The binder covers a mostly helical surface of Arabidopsis thaliana NPY3, a phototropic-responsive NPH3 family protein, where acidic and basic side chains lie beside small nonpolar patches. It is a nanobody with binding loops CDR1, CDR2 and CDR3, numbered sequentially rather than by an antibody scheme.

Target sequence: DWWVEDLAELSIDLFKRVVSTIRRKGGVLPEVIGEALEVYAAKRIPGFMIQNDDNDDEEDVMEQRSLLETLVSMLPSEKQSVSCGFLIKLLKSSVSFECGEEERKELSRRIGEKLEEANVGDLLIRAPEGGETVYDIDIVETLIDEFVTQTEKRDELDCSDDINDSSKANVAKLIDGYLAEISRIETNLSTTKFITIAEKVSTFPRQSHDGVYRAIDMFLKQHPGITKSEKKSSSKLMDCRKLSPEACAHAVQNERLPLRVVVQILFFEQVR

Starting binder: QVQLQESGGGLVQPGSSLRLSCAASGFTFDNYDMSWVRQAPGKGPEWVSSISSSGYSTYYATSVKGRFSISRDNPSKTLYLQMNSLRPEDSAVYYCAAQWAYEPSEYDYRGQGTQVTVSS

Co-folded model of the target and the binder:
Amino acid sequence: DWWVEDLAELSIDLFKRVVSTIRRKGGVLPEVIGEALEVYAAKRIPGFMIQNDDNDDEEDVMEQRSLLETLVSMLPSEKQSVSCGFLIKLLKSSVSFECGEEERKELSRRIGEKLEEANVGDLLIRAPEGGETVYDIDIVETLIDEFVTQTEKRDELDCSDDINDSSKANVAKLIDGYLAEISRIETNLSTTKFITIAEKVSTFPRQSHDGVYRAIDMFLKQHPGITKSEKKSSSKLMDCRKLSPEACAHAVQNERLPLRVVVQILFFEQVR
Amino acid sequence: QVQLQESGGGLVQPGSSLRLSCAASGFTFDNYDMSWVRQAPGKGPEWVSSISSSGYSTYYATSVKGRFSISRDNPSKTLYLQMNSLRPEDSAVYYCAAQWAYEPSEYDYRGQGTQVTVSS
């Protein structure tokens, strides 16, 4: 809408007042309010569309922090009002500009409601400077926990069971891909952290365990110094019976896998 | 049946741009890292660029960094290479290649190639 773009010219105080008035009068869908917030953020927050660490100026950081906190406070509660991608961009900015815990918690809760809509790249959120890892892995754990918690609530209410299973399958695929990507990048990723994340979604439905296998293989390749016990624990994350013929052909030649796992794959392929 | 089919090559002058495409079929494209490899007459294969299965990690040979850009579109199962500021030494057959998990010089699948010729 035309007025959505015009509102992005306003100061944050005026923007808030105008949007609040529009919401009180009704007649505007929450999705339009969400669009207004997204257009505003894209125009007023430096680097919002592409994350960068643009925090060289203490005054600028404080101003951007205040703006972000205001935008988060204005998010409509309706699930469909904002995209998961937008919420994740807000979360990335909130980390960069050190927004308060309450705003980050609310963003995490909202992202958890629709985590199945995210892409692997969305979850690659830069860690604060001086950390051991390039990407913030703990924040992703939090998002998964929110999804799991909210999925359990939906199961208790016995609504949308088919949608719940579809959402779980999409999140499983997402997290398998995420684990593969961070394993490629992060030489300091511990076996405990890898397994902890993978286990959160281990019972979710999957058409195959090819993604789980790929994540495990990438982790083993990038962390050759792990113990035999750690290799065994990591390999248990996948069910060899659920590997596609394509994945099995790859895995039986894979010297990084424990021999017992290769033997299991060969055995299951023969009885099949 | 696995197929990798490259297109977009041609004869161009130095400084020109070309965009190569590679259409993939017969395998689960999303599970593979993808690479461009080139081979000039009388020379061995030279790795050019790679992109992770998700598309977010990209890598370039020193000789092409800053001039070439790799990308992929997983829904359409297509790999791309945008080649800018082309030089005569970029002349080669460019191959699209796939790897389940990256292993140096070990590719699971490779295409037939597309010829790029840069001459004045």
């Amino acid at each position: 809408d035309w007025w959505v773009e015009d509102l992005a010219e306003l100061s944050i105080d005026l923007f808030k007042r105008v949007v609040s008035t529009i919401r009180r009068k009704g007649g505007v869908l929450p999705e339009v309010i969400g669009e207004a917030l997204e257009v505003y953020a894209a125009k007023r927050i430096p680097g919002f569309m592409i994350q960068n660490d643009d925090n060289d100026d203490e005054e600028d950081v404080m101003e951007q922090r205040s703006l972000l906190e205001t935008l988060v406070s204005m998010l409509p509660s309706e699930k469909q009002s904002v995209s998961c991608g937008f919420l994740i961009k807000l979360l990335k900015s909130s980390v960069s500009f050190e927004c308060g815990e309450e705003e980050r918690k609310e963003l995490s809760r909202r992202i958890g409601e629709k985590l199945e809509e995210a892409n692997v790249g969305d979850l690659l959120i830069r860690a604060p400077e001086g950390g051991e890892t390039v990407y913030d892995i703990d924040i992703v754990e939090t998002l998964i926990d929110e999804f799991v918690t909210q999925t359990e609530k939906r199961d208790e209410l016995d609504c949308s069971d088919d949608i719940n299973d579809s959402s779980k399958a999409n999140v499983a695929k997402l997290i398998d891909g995420y684990l593969a990507e961070i394993s490629r990048i992060e030489t300091n990723l511990s076996t405990t952290k890898f397994i902890t994340i993978a286990e959160k979604v281990s019972t979710f439905p999957r058409q195959s365990h090819d993604g789980v296998y790929r994540a495990i293989d990438m982790f083993l390749k990038q962390h050759p110094g792990i113990t035999k016990s750690e290799k065994k624990s990591s390999s248990k994350l996948m069910d060899c019976r659920k590997l596609s013929p394509e994945a099995c052909a790859h895995a039986v030649q894979n010297e990084r896998l424990p021999l017992r796992v290769v033997v299991q794959i060969l055995f299951f392929e023969q009885v099949r | 049946q696995v197929q990798l089919q490259e297109s977009g090559g041609g004869l161009v002058q130095p400084g020109s741009s070309l965009r190569l495409s590679c259409a993939a079929s017969g395998f689960t494209f999303d599970n593979y890292d993808m690479s461009w490899v080139r081979q000039a007459p009388g020379k061995g294969p030279e790795w050019v660029s790679s992109i992770s299965s998700s598309g977010y990690s990209t890598y370039y040979a020193t000789s092409v960094k800053g001039r070439f850009s790799i990308s992929r579109d997983n829904p359409s199962k297509t790999l791309y290479l945008q080649m800018n500021s082309l030089r005569p030494e970029d002349s080669a057959v460019y191959y699209c290649a796939a790897q389940w998990a990256y292993e140096p010089s070990e590719y699971d699948y490779r295409g037939q190639g597309t010829q790029v010729t840069v001459s004045s």

All structures and binding changes here are computed predictions, not measurements. Each candidate adds mutations to the template, the best design so far, which at first is the starting binder.

## A101G and D108Q

Would A101G and D108Q, both in CDR3, strengthen the binder's grip on the target?

Result: Yes, predicted binding is far stronger. Binder A101 only grazes target D217, K221 and R256, and glycine instead brushes target R214 and H250. Binder position 108 loses a faint contact with target H250.

Elsewhere, binder D30 now rests against target K173 and binder Y56 against target E181 and I185, while binder T28 loses its hydrogen bond to target E246. Removing a methyl group may let the loops settle closer, though this pair cannot assign the credit. Both mutations enter the template.

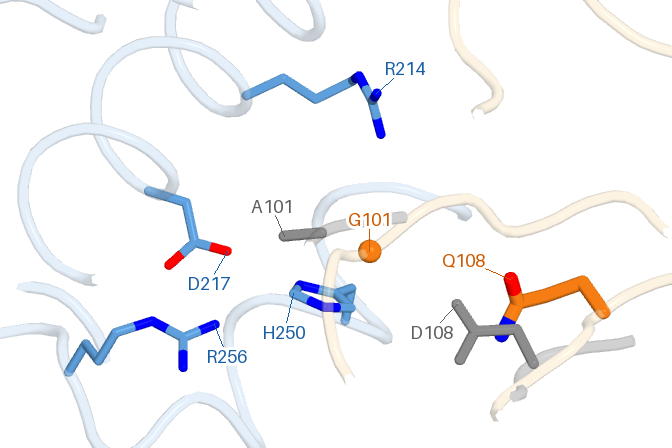
A101G and D108Q are shown with target R214, D217, H250 and R256, with old side chains gray, new ones orange and target residues blue. These views use one predicted model apiece and draw its polar contacts as dashes; the text goes by what most predictions agree on, which may be fewer bonds.

## S91T and R110W

If a candidate with S91T and R110W were built, would it bind better than the template?

Result: Probably not; they are predicted to be even. Neither framework position makes lasting contact with the target before or after, so the new tryptophan adds nothing to the interface. The template stays.

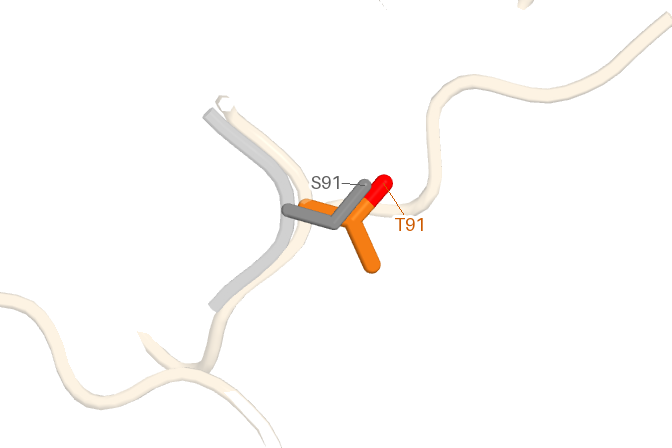
S91T is shown, with no target residue close enough to draw.

## S35N and S57T

How should a candidate with S35N and S57T rank against the template?

Result: Far below it in predicted binding. CDR1 position 35 stays off the target. In CDR2, threonine keeps the hydrogen bond from S57 to target E181 and also presses on target R184. However, binder Y56 loses its packing against target E181 and I185, and binder Y102 loses its hydrogen bond to the backbone of target R214. The extra methyl group may crowd a closely fitted polar site. Neither mutation is kept.

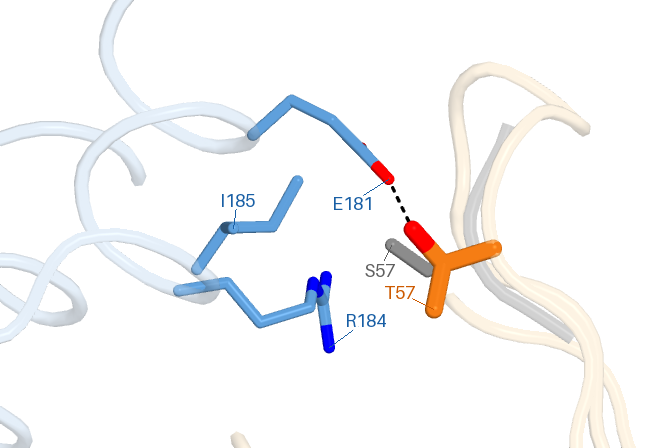
S57T is shown with target E181, R184 and I185.

## S35N and E106Y

Would S35N and E106Y be likely to compromise the binder's hold?

Result: Unlikely; the modelled hold stays about the same. Neither CDR1 position 35 nor CDR3 position 106 engages the target in either form. Since S35N is tolerated here, S57T is the likelier cause of the previous loss. The template is unchanged.

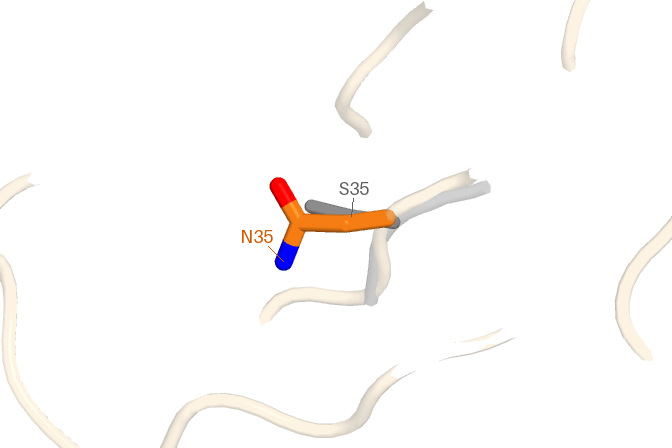
S35N is shown, with no target residue within drawing range.

## S35N and P104D

Would S35N with P104D give the binder a stronger grip?

Result: No, the predicted grip weakens. Binder position 35 again makes no contact. In CDR3, P104 has no stable partner, whereas aspartate hydrogen-bonds to target H250. Yet binder S54 stops packing against target E181, and binder Y102 loses both its packing and its hydrogen bond with target R214. Proline restricts the backbone and may support a loop shape worth more than the new bond. Both mutations are dropped.

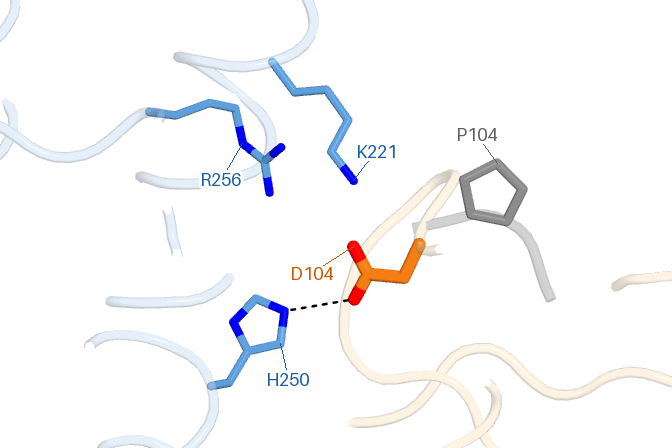
P104D is shown with target K221, H250 and R256.

## T28E and S76K

Assuming a candidate with T28E and S76K were made, would it beat the template?

Result: Probably not; their computed binding is similar. In CDR1, T28 has no steady partner in the template, and glutamate only skims target Q207. Framework position 76 remains off the interface. Neither new charge forms a salt bridge to the target, and neither is kept.

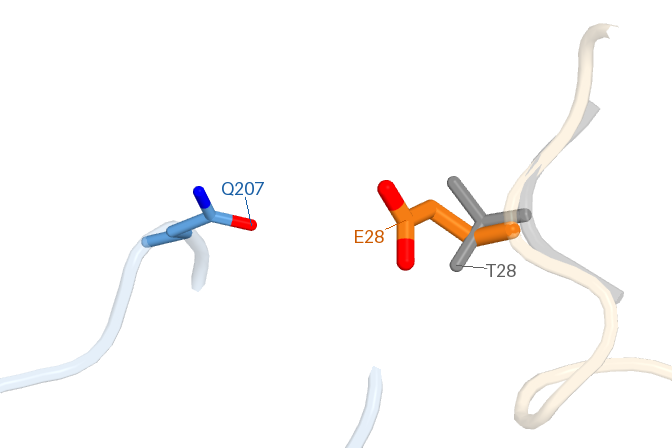
T28E is shown with target Q207.

## Y56W and V93T

Where should a candidate with Y56W and V93T rank against the template?

Result: Slightly above it in predicted binding. In CDR2, Y56 lies against target G121, L124, E181 and I185 and hydrogen-bonds to target Y135. Tryptophan trades that bond for packing against Y135 and gives up I185, while the backbone of binder S57 gains a hydrogen bond to target E181.

The broader ring may suit this partly nonpolar patch. Framework position 93 does not touch the target, so Y56W is the likelier contributor, although it is not tested alone. Both mutations join the template.

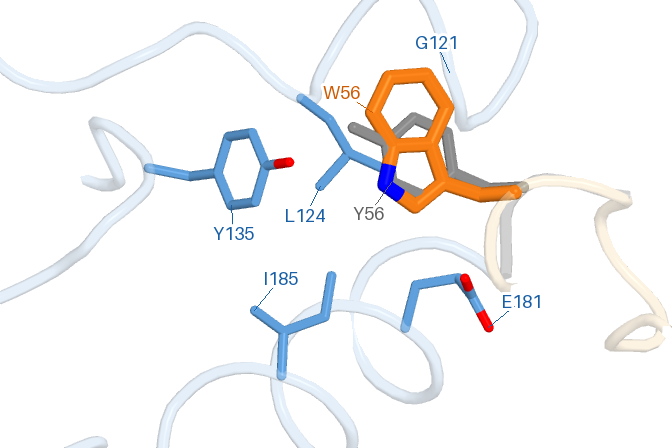
Y56W is shown with target G121, L124, Y135, E181 and I185.

## L11F and W100F

Are L11F and W100F likely to loosen the binder's hold?

Result: Unlikely; the hold is expected to stay much the same. Framework position 11 is off the interface. In CDR3, phenylalanine preserves the packing of W100 against target D210, Y213, R214, A247 and H250, along with its backbone hydrogen bond to R214, but no longer reaches target E246.

Binder Y32 gains packing with target E246, binder S52 with target R184, and binder W56 hydrogen-bonds to target Y135. The salt bridge from binder E103 to target R256 is lost. The smaller ring seems sufficient, but the template stays.

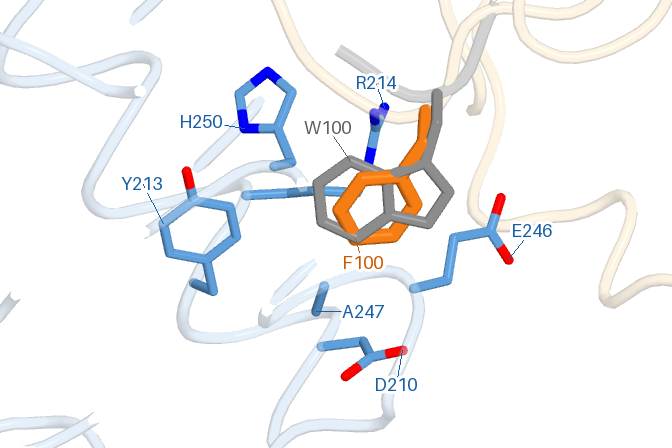
W100F is shown with target D210, Y213, R214, E246, A247 and H250.

## T62D

Would T62D tighten the binder's grip?

Result: No, predicted binding stays roughly where it was. This framework position has no lasting target contact as threonine or aspartate. Binder W100 stops resting against target E246, at no evident cost. The mutation is not kept.

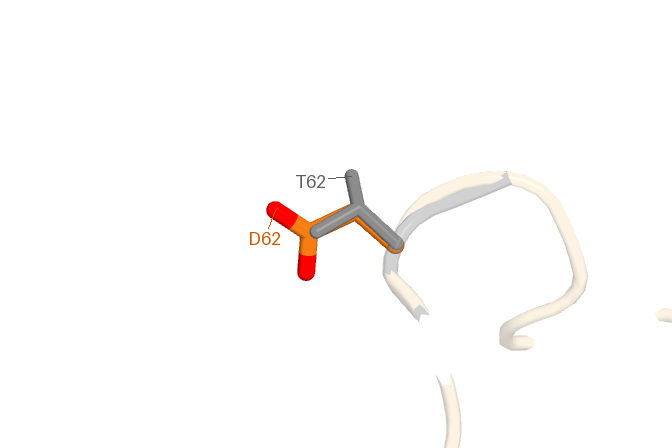
T62D is shown, with no target residue near enough to appear.

## K77N and L79V

If built, would a candidate with K77N and L79V outdo the template?

Result: Probably not; the prediction puts them level. Both framework positions stay clear of the target. Binder N31 gains packing with target R214, binder Y32 with target E246, and binder W56 hydrogen-bonds to target Y135. The contacts do not explain why these additions bring no benefit. The template stands.

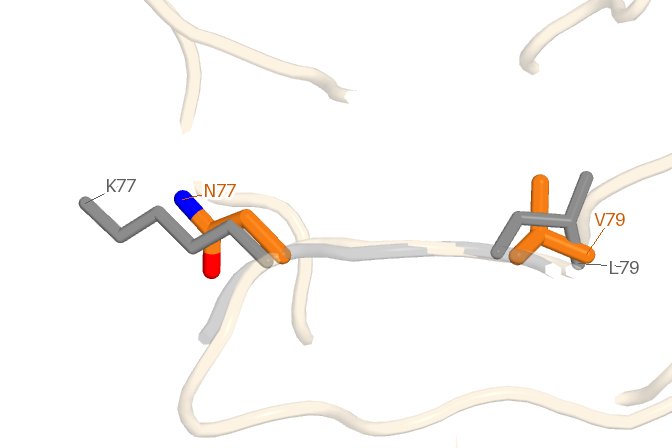
K77N and L79V are shown, with no target residue close enough to draw.

## Y32M, S54M and Y102Q

How should a candidate with Y32M, S54M and Y102Q rank beside the template?

Result: Far below it in modelled binding. In CDR1, methionine still touches target E246 but loses the hydrogen bond made by Y32. In CDR2, S54 sits against target V120 and hydrogen-bonds to target E181, whereas methionine lies against target K173. In CDR3, Y102 spans target R214, D217, M218 and K221 and bonds to the R214 backbone, while glutamine merely grazes M218.

The binder shifts. Its N31 gains contacts with target D210 and R214, but its D30 and D33 lose their salt bridges to target K173 and R184, respectively. Losing the Y102 ring is plausibly costly, though any of the three mutations could contribute. None is kept.

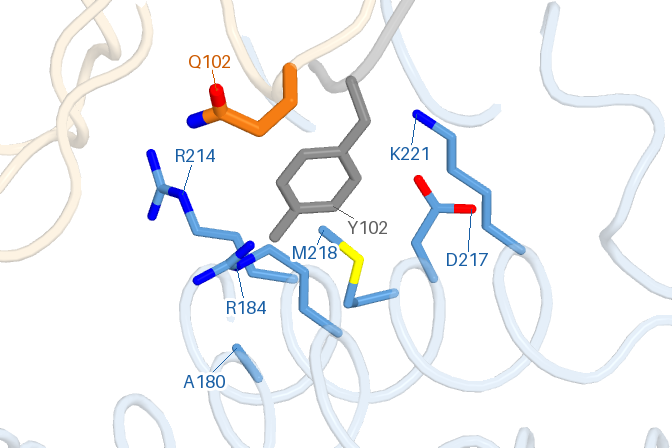
Y102Q is shown with target A180, R184, R214, D217, M218 and K221.

## W100F and Q108D

Would W100F with Q108D be likely to compromise the hold on the target?

Result: Unlikely; the hold is predicted to tighten slightly. Binder F100 again keeps the contacts of tryptophan except with target E246. Binder Q108 only brushes E246, the restored aspartate has no steady contact, and binder Y32 loses its hydrogen bond to E246.

These losses do not explain the gain. W100F is neutral alongside L11F, so the benefit may come from Q108D or from the pairing. The reversal also suggests that A101G accounts for the first candidate's gain. W100F and Q108D both enter the template.

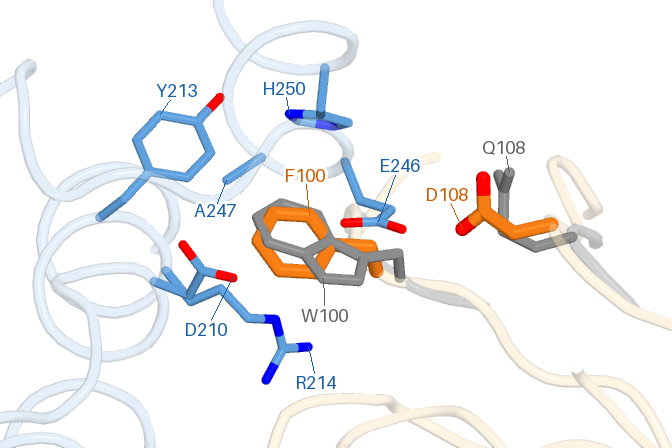
W100F and Q108D are shown with target D210, Y213, R214, E246, A247 and H250.

## S53D and G101L

Would S53D and G101L strengthen the binder's grip?

Result: No, the predicted grip is far weaker. In CDR2, S53 hydrogen-bonds to target R214. Aspartate forms salt bridges with target R184 and R214 but also sits near the like charge of target E181. In CDR3, G101 just brushes target H250, whereas leucine presses against target R214, D217, M218 and H250.

Binder N31 and S52 gain packing, and the backbone of binder Y102 bonds to target K221, but Y102 loses its packing against target R214 and D217 and its bond to the R214 backbone. Leucine may take space the tyrosine needs, and charge repulsion may add to the cost. Both mutations are dropped.

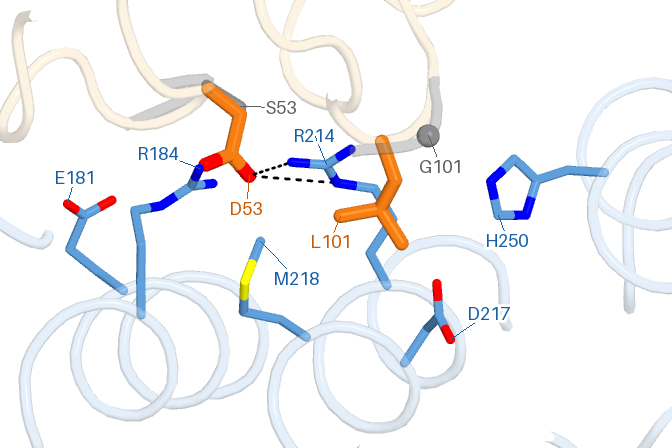
S53D and G101L are shown with target E181, R184, R214, D217, M218 and H250.

## S53G and T93V

Assuming a candidate with S53G and T93V were built, would it beat the template?

Result: Probably not; they are expected to bind about equally. Glycine removes the hydrogen bond from binder S53 to target R214, which appears dispensable, perhaps because other binder residues also hold that arginine. Framework position 93 still makes no contact, and its tolerated return to valine supports Y56W as the source of the earlier slight gain. The template stays.

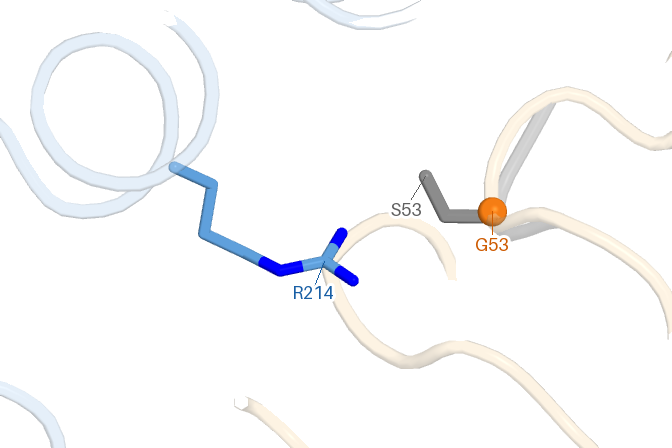
S53G is shown with target R214.

## What does this target want from a binder?

The best design is the candidate made with W100F and Q108D. It differs from the start by Y56W, V93T, W100F and A101G, and is predicted to bind far better, with a confidently modelled interface.

Final binder: QVQLQESGGGLVQPGSSLRLSCAASGFTFDNYDMSWVRQAPGKGPEWVSSISSSGWSTYYATSVKGRFSISRDNPSKTLYLQMNSLRPEDSATYYCAAQFGYEPSEYDYRGQGTQVTVSS

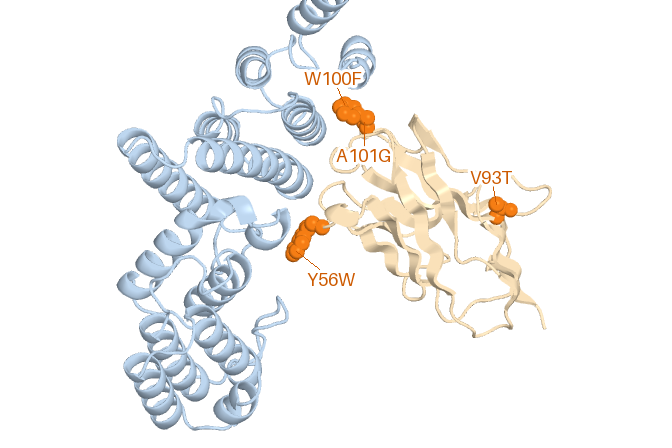
The whole final complex is shown with the target pale blue, the binder pale orange and the side chains that differ from the start as orange spheres.

The predictions favor aromatic rings on either side of a glycine in CDR3. Binder position 100 accepts phenylalanine or tryptophan against target Y213, A247 and H250, while binder Y102 covers target R214, D217, M218 and K221. In CDR2, they favor a broad ring at position 56 against target G121, L124 and Y135, with small serines at binder positions 52, 54 and 57 hydrogen-bonding to target E181.

Acidic binder residues complete the modelled interface, although none of these is mutated here: D30 pairs with target K173, D33 with target R184 and R214, and E103 with target R256.

The predictions disfavor candidates that add bulk at binder positions 54, 57 or 101, put an acid at 53, or replace Y32, Y102 or P104, though each warning comes from combined mutations. Framework mutations make little difference. Every candidate with weaker predicted binding gains some new contact yet loses the bond from binder Y102 to the backbone of target R214, so preserving that fit appears to matter more than adding contacts.